# Design notebook: an antibody Fv against a putative pre-16S rRNA nuclease

The target was a putative pre-16S rRNA nuclease from the Terrabacteria group.

Target sequence: MSKILGLDLGTKTLGIAISNVDATFAVAYENYVFPPYYYKKARAHVLAICAKENISEIALGYPLNTDGTVGERAKSAERFRDDLLREGSPPIVLVNETYTTLAATEELERLGYKKEQIKAQIDAVAAKYILETYLERKRSNERK

Starting antibody, with heavy-chain residues marked H:, light-chain residues marked L:, and each chain numbered sequentially: VH: QVQLVQSGAELKKPGSSVKVSCKASGYTSIFYTFNWVKQAPGQGLEWIGRISGNWAITHYNQDFKDKATLTVDKSTNTAYMELSSLRSEDTAVYYCARTDALYANDWGQGTLVTVSS VL: DIQMTQSPSTLSASVGDRVTITCKASENIGDYLSWYQQKPGKAPKLLIYGADDLQTGVPSRFSGSGSGTDFTLTISSLQPDDFATYYCGQYYSSPETFGQGTKVEVK

Structure prediction before any mutation:
Amino acid sequence: MSKILGLDLGTKTLGIAISNVDATFAVAYENYVFPPYYYKKARAHVLAICAKENISEIALGYPLNTDGTVGERAKSAERFRDDLLREGSPPIVLVNETYTTLAATEELERLGYKKEQIKAQIDAVAAKYILETYLERKRSNERK
Amino acid sequence: QVQLVQSGAELKKPGSSVKVSCKASGYTSIFYTFNWVKQAPGQGLEWIGRISGNWAITHYNQDFKDKATLTVDKSTNTAYMELSSLRSEDTAVYYCARTDALYANDWGQGTLVTVSS
Amino acid sequence: DIQMTQSPSTLSASVGDRVTITCKASENIGDYLSWYQQKPGKAPKLLIYGADDLQTGVPSRFSGSGSGTDFTLTISSLQPDDFATYYCGQYYSSPETFGQGTKVEVK
């Protein structure tokens, strides 16, 4: 049994979430800060977590523009996936995440978090939503 | 340092198949890929595809998708390339090469496959 | 597919010469470019990756430059061991592709 990792890639932060061993729920894991655009450091960190936590699969956020087109953020995610795969990572699935930051913000506000706390946690919570989206898709396919 | 040792030269008839092995040793990372490259006599280099060592994730050059099948045995750290329906233009030296997060690109010694009637 | 075009195809040089080989990509590949050296009967050897990063153990007389579509390999002072064929290769997108090679031979 192996865990699944959820990722939300920014230009200087990487939101990280992780599943339980049975891949039935997700929790926020880390907001990893790296030098702006220095994605090599973010990829090295992902691979280190994959080894440490015995990760079998990665769900990576795919931030399309609101009109559904591939913008610079989505291109960065595609490049990140391709580079990780070239480096021998576990399988990676792209997950549409156009509105996940808004959903994460609303969740934290509902739970009573203040703006400062939301800002510190938002990327990891967005990664949690990305991973939960993927886990629900897997459960739906298994029922069929 | 990582070493890649390939299986020996093969002499084959048209229409047959061949399986080339590439064994990695001296390995310290669980994250790496095997890349396969063709070099026909007197010619340049042509990328066939790659396979990840632990996950068997493949990417193929479309020109080789119906010719080459890549597999890996992670228990022995050995990659395999099978070439099917051999023809005279498949005569070449075939290399395996390793890539990991540090771009430590090591190459096997090459395997000559000769296809002749 | 991204085409890689090297110039020149053959270059005659003497020990001590400054040697320059160029590689052009048919589309922008950023810095996803490697340089390889190959001697007859031997496997290719990685010299440079990321357009300008020298692989461990490669002599400092080798250097790479460029980004986007235009790249250069320079040997500052050619040594007897440097007579070989050189290839550029891109790993920006699949399929990975190589230049046709540049043979550096004794003048």

The structures, and every verdict on whether a change strengthened, weakened or left binding alone, came from computation and not from measurement.

## Step 1: H:Y32H, H:I57M, H:A101K and L:Y92E

Four changes went into the starting design together. In the first heavy-chain loop, H:Y32 had lain at the edge of the target's E87 and G88. In the second, H:I57 rested against the target's P91. H:A101, in the third loop, grazed the target's L47 and E87. In the third light-chain loop, L:Y92 lay against the target's R79 and held it with a hydrogen bond from its own backbone.

Variant H:Y32H + H:I57M + H:A101K + L:Y92E -> predicted affinity loss, and a large one. The starting design remained the working design. No reliable placement emerged for the variant, so its new contacts are unknown. The changes were not separated, and the loss cannot be pinned on any one of them.

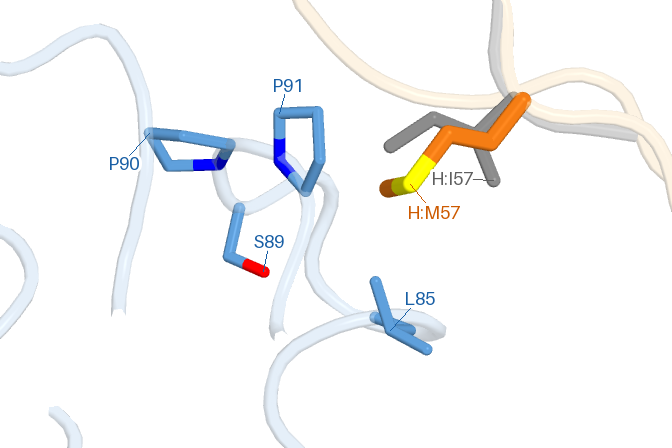
H:I57M laid onto the earlier design's pose, with the old side chain in gray, the new one in orange and target residues L85, S89, P90 and P91 in blue. Each close-up shows one of several predicted models, with close polar atoms joined by dashes; the text goes by what most predictions agree on, which may be fewer bonds.

## Step 2: H:F31M

This was a single change in the first heavy-chain loop. The ring of H:F31 sat against the target's L47, C50 and A51, on a helix, and against G88 and P90 in a nearby loop. Methionine is also hydrophobic, but it is flexible and has no ring.

Where H:F31M was made, this binder's affinity was predicted to slip badly, and the working design stayed as it was. The model gave no dependable pose for M31. The likely reason is the loss of the rigid aromatic ring, which a flexible chain of similar greasiness did not replace.

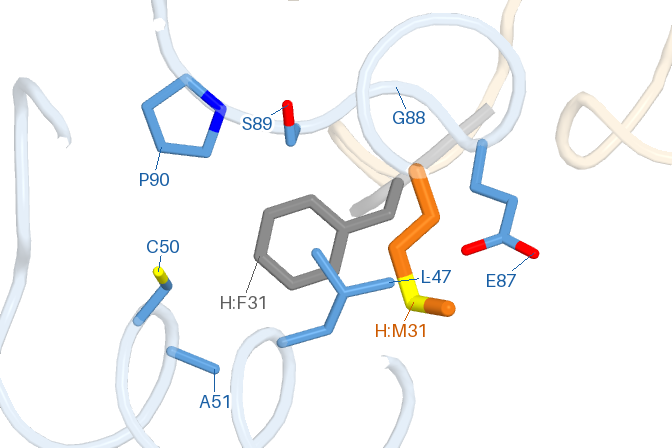
H:F31M laid onto the earlier design's pose, beside target residues L47, C50, A51, E87, G88, S89 and P90.

## Step 3: H:T33R, H:W55F, H:A101H and L:Y32Q

Four changes were again made at once. H:T33 had its side chain hydrogen-bonded to the backbone of the target's R86 and also lay against that residue. H:W55, in the second heavy-chain loop, covered the target's S56, P90 and P91. H:A101 grazed L47 and E87. In the first light-chain loop, L:Y32 touched the target's R79 and D83 and hydrogen-bonded to D83.

LOG variant=H:T33R + H:W55F + H:A101H + L:Y32Q, predicted outcome: binder likely much looser than the working design, which was kept. The variant's pose was too uncertain to read. One plausible contributor is H:T33R, which would bring a positive charge close to the target's positive R86, but the group was not taken apart.

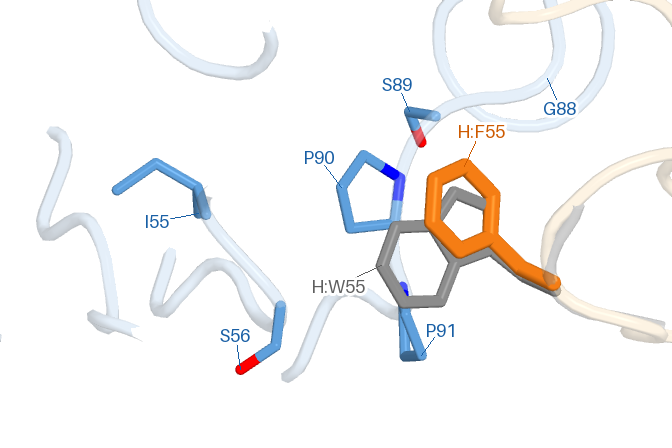
H:W55F laid onto the earlier design's pose, beside target residues I55, S56, G88, S89, P90 and P91.

## Step 4: H:T33Q

H:T33 was changed alone. Glutamine can still form hydrogen bonds, but it is longer than threonine and has an amide in place of the hydroxyl. The threonine it replaced was bonded to the backbone of the target's R86 and lay against the same residue.

The H:T33Q variant was a drop; it was predicted to bind the target far worse. The working design was unchanged. Q33 had no trustworthy placement. The probable problem is size: a longer side chain may not fit where the compact threonine sat, even though it is polar.

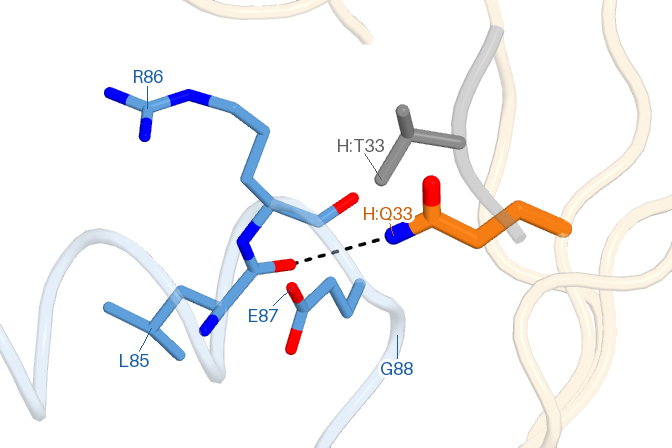
H:T33Q beside target residues L85, R86, E87 and G88.

## Step 5: H:T33S

The same position was changed to serine, which keeps the hydroxyl and loses only a methyl group. The starting contacts were as before: the side-chain hydrogen bond to the backbone of the target's R86, and packing against R86.

Per the model, H:T33S probably lowered affinity for the target, a plain loss rather than a large one. The working design was kept. No confident contacts could be read for S33. Since the hydroxyl was still present, the missing methyl is the likely cause, which suggests that threonine's small greasy part mattered too.

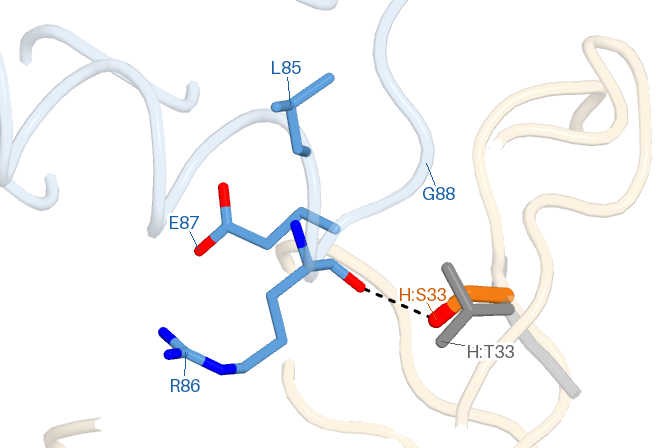
H:T33S beside target residues L85, R86, E87 and G88.

## Step 6: H:F31I

Position H:31 was changed again, this time to isoleucine, which is hydrophobic and branched but not aromatic. H:F31 still lay over the target's L47, C50, A51, G88 and P90.

Variant H:F31I -> predicted affinity loss, again large. The working design did not move. The model could not place I31 with confidence. As with methionine, hydrophobicity alone seems not to have been enough, and the flat ring was probably what this surface favored.

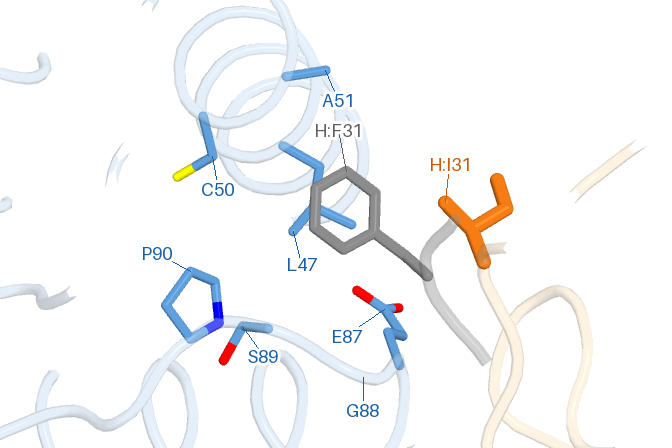
H:F31I laid onto the earlier design's pose, beside target residues L47, C50, A51, E87, G88, S89 and P90.

## Step 7: H:R50Y

This single change was in the second heavy-chain loop. H:R50 lay against the target's R86, placing two positive charges close together. Tyrosine is uncharged and aromatic.

Where H:R50Y was made, this binder's affinity was predicted to climb. The variant became the working design, so Y50 was carried forward. Y50 kept contact with the target's R86 and also met L85. Relief from the repulsion between like charges is the likeliest reason.

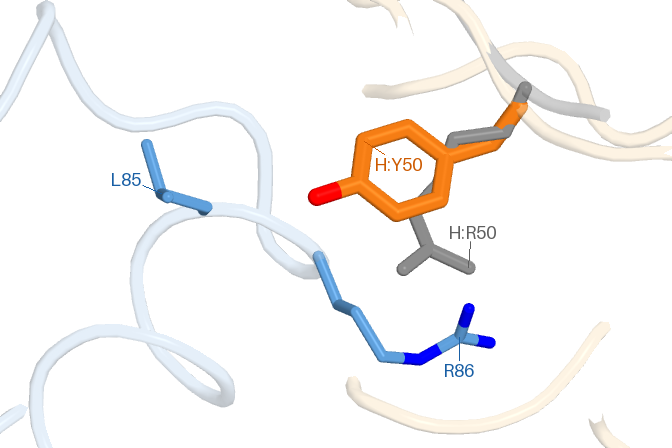
H:R50Y beside target residues L85 and R86.

## Step 8: H:F31A, H:Y50W, H:W55F and L:Y92Q

Four changes were made to the new working design. H:F31 covered L47, C50, A51, G88 and P90 of the target. H:Y50 lay on L85 and R86. H:W55 now sat over S89, P90 and P91, and L:Y92 held R79 through packing and a backbone hydrogen bond.

LOG variant=H:F31A + H:Y50W + H:W55F + L:Y92Q, predicted outcome: binder likely looser than the working design, which was retained. W50 and F55 touched the same target residues as their predecessors. A31, however, reached only G88, and Q92 still lay against R79 but without the backbone bond. The shrunken contact at H:31 may explain much of the loss, though the changes were not tested apart.

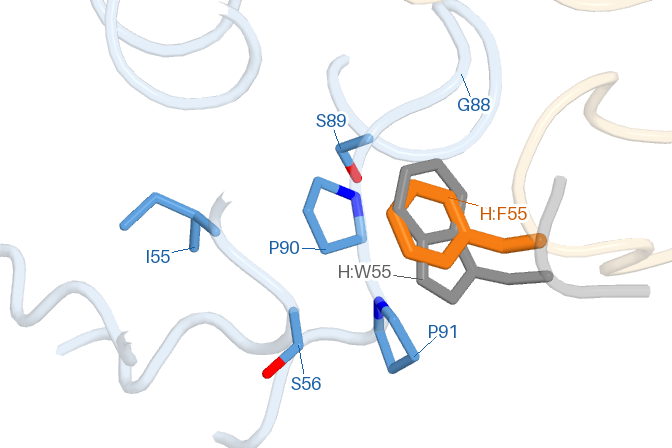
H:W55F beside target residues I55, S56, G88, S89, P90 and P91.

## Step 9: H:W55F, H:D100S, H:A101K and L:Y91L

H:W55 covered the target's S89, P90 and P91. In the third heavy-chain loop, H:D100 and H:A101 both sat at the fringe of the target's E87. L:Y91 made only slight contact with R86.

The H:W55F + H:D100S + H:A101K + L:Y91L variant was a keeper; it was predicted to bind the target better. All four changes passed into the working design. F55 kept the contacts of W55, S100 had no steady contact, and K101 still only skimmed E87. L91 now lay firmly against R86, as did the unchanged H:L102. Removing the negative H:D100 from near the negative E87 may have helped, but the gain belongs to the group.

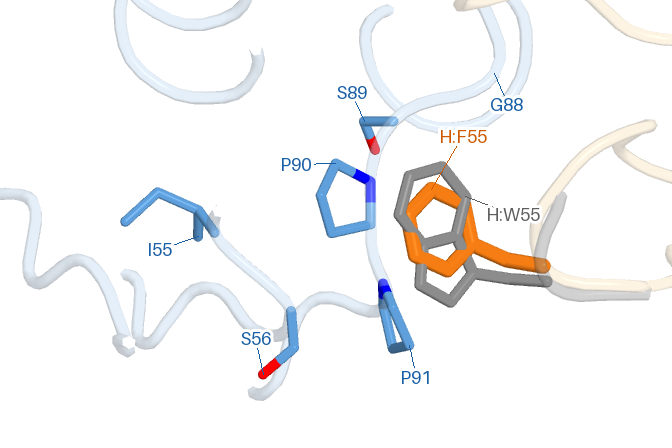
H:W55F beside target residues I55, S56, G88, S89, P90 and P91.

## Step 10: H:Y32W, H:S52F, L:L91Y and L:Y92F

H:Y32 shared a backbone-to-backbone hydrogen bond with the target's E87. H:S52 sat just within reach of G88. L:L91 lay against R86, and L:Y92 held R79 by packing and a backbone hydrogen bond. The change at L:91 restored the earlier tyrosine.

Per the model, this combination probably lowered affinity for the target by a large margin. The working design stood. With no dependable pose, there were no new contacts to compare, and nothing showed which change did the harm.

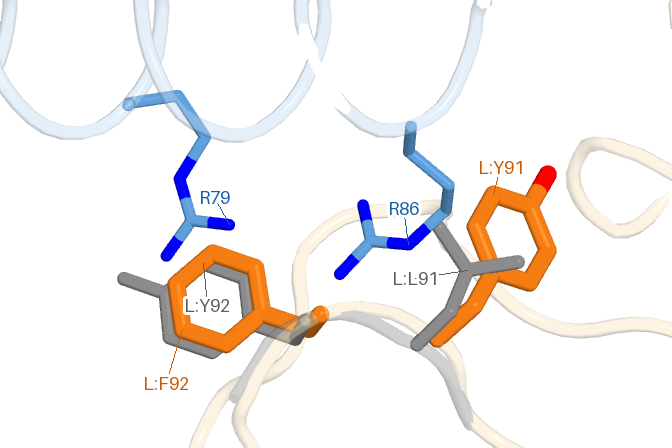
L:Y92F and L:L91Y laid onto the earlier design's pose, beside target residues R79 and R86.

## Step 11: H:G53R

H:G53, in the second heavy-chain loop, had no steady contact with the target. Arginine put a long, positively charged side chain in place of none at all.

Variant H:G53R -> predicted affinity gain. R53 was carried into the working design. It too made no steady contact with the target, and the neighboring first loop lost the touch of H:I30 on A51. The contacts therefore do not explain the improvement.

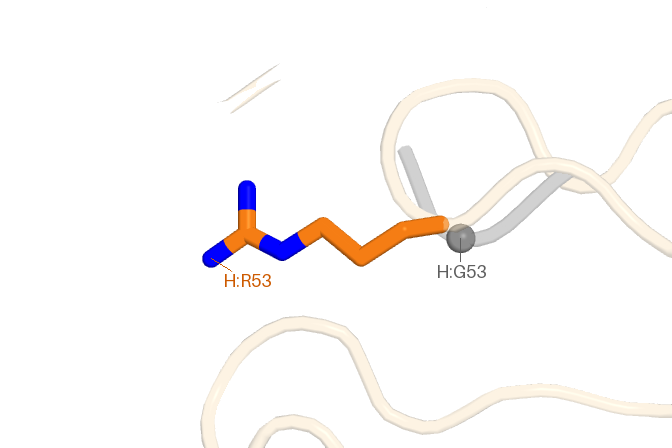
H:G53R, with no target residue close enough to be drawn.

## Step 12: H:K101A

This step returned H:101 to alanine. H:K101 had only skimmed the target's E87, despite their opposite charges.

Where H:K101A was made, this binder's affinity was predicted to be preserved, about level with the working design, which kept its lysine. A101 skimmed E87 in the same way. The lysine's charge probably added little here.

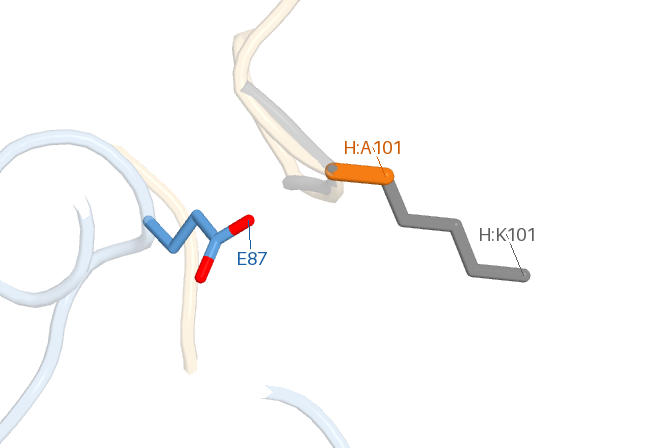
H:K101A beside target residue E87.

## Step 13: H:L102W

H:L102, in the third heavy-chain loop, lay against the target's D83 and R86, and its backbone hydrogen-bonded to E87. Tryptophan is also hydrophobic, but much larger.

LOG variant=H:L102W, predicted outcome: binder likely looser than the working design, which was kept. W102 lay on K40 instead, giving up the leucine's contacts. H:Y103 gained a hydrogen bond to D83 and contact with R86, while H:F31 lost its touch on L47. The bulky ring probably did not fit the leucine's place, and the new contacts did not make up for it.

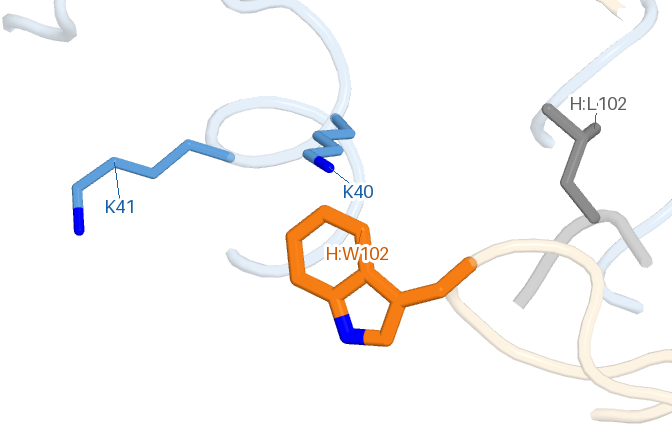
H:L102W, with the old binder laid onto the new pose, beside target residues K40 and K41.

## Step 14: H:T33I, H:Y50H, L:L91I and L:Y92H

H:T33 held the backbone of the target's R86 through its side chain and packed against that residue. H:Y50 lay on L85 and R86. L:L91 packed against R86 and hydrogen-bonded to it through its backbone, and L:Y92 did the same with R79.

The H:T33I + H:Y50H + L:L91I + L:Y92H variant was a drop; it was predicted to bind the target far worse. The working design stayed. I33 and I91 still lay against R86 but lost their hydrogen bonds, and H50 only brushed it. H92 kept its hold on R79 and added a hydrogen bond. Backbone bonds from H:Y32 and H:L102 to E87 also vanished. The broad loss of hydrogen bonding fits the result, without singling out a change.

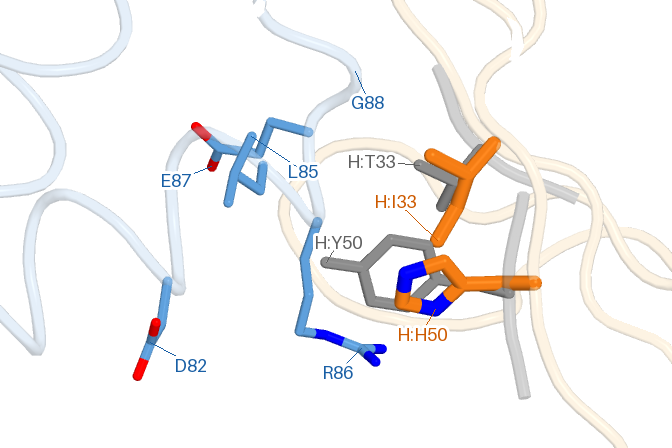
H:T33I and H:Y50H beside target residues D82, L85, R86, E87 and G88.

## The final design

The working design after step 11 was the overall best, with a large predicted gain over the start. It carried H:R50Y, H:G53R, H:W55F, H:D100S, H:A101K and L:Y91L.

Final sequence: VH: QVQLVQSGAELKKPGSSVKVSCKASGYTSIFYTFNWVKQAPGQGLEWIGYISRNFAITHYNQDFKDKATLTVDKSTNTAYMELSSLRSEDTAVYYCARTSKLYANDWGQGTLVTVSS VL: DIQMTQSPSTLSASVGDRVTITCKASENIGDYLSWYQQKPGKAPKLLIYGADDLQTGVPSRFSGSGSGTDFTLTISSLQPDDFATYYCGQLYSSPETFGQGTKVEVK

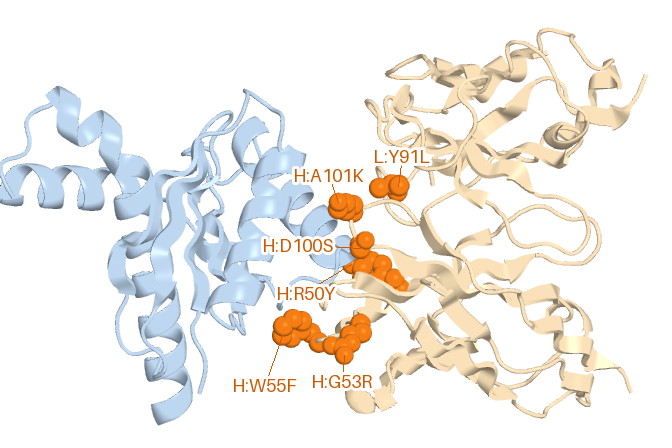
The whole final complex, with the target in pale blue, the binder in pale orange and the side chains that differ from the start as orange spheres.

## What this target wants from a binder

The predictions favor a phenylalanine at H:31, set against the target's L47, C50, A51 and G88. Methionine and isoleucine each failed there alone, and alanine was part of a losing group. At H:33 they favor threonine, which offers both a hydroxyl for the backbone of R86 and a small methyl. Serine and glutamine each lost alone, while arginine and isoleucine appeared only in losing groups.

Near R86, the predictions favor an uncharged aromatic at H:50 over a positive charge. Tyrosine beat arginine directly; tryptophan and histidine there were never tested alone. The negative L:E96, never changed, formed a salt bridge with R86. At H:102, leucine suits the space by D83 and R86 better than tryptophan.

An aromatic at H:55 covers S89, P90 and P91. Phenylalanine matched tryptophan's contacts, but its own effect remains unresolved. L:Y92 is best left alone for now: every replacement sat in a losing group, though none was isolated. H:101 looks tolerant, since lysine and alanine came out level. H:G53R was favored by itself, for reasons the contacts do not show.

The main things to avoid are positive charge crowding R86, loss of the ring at H:31, and extra bulk at H:102.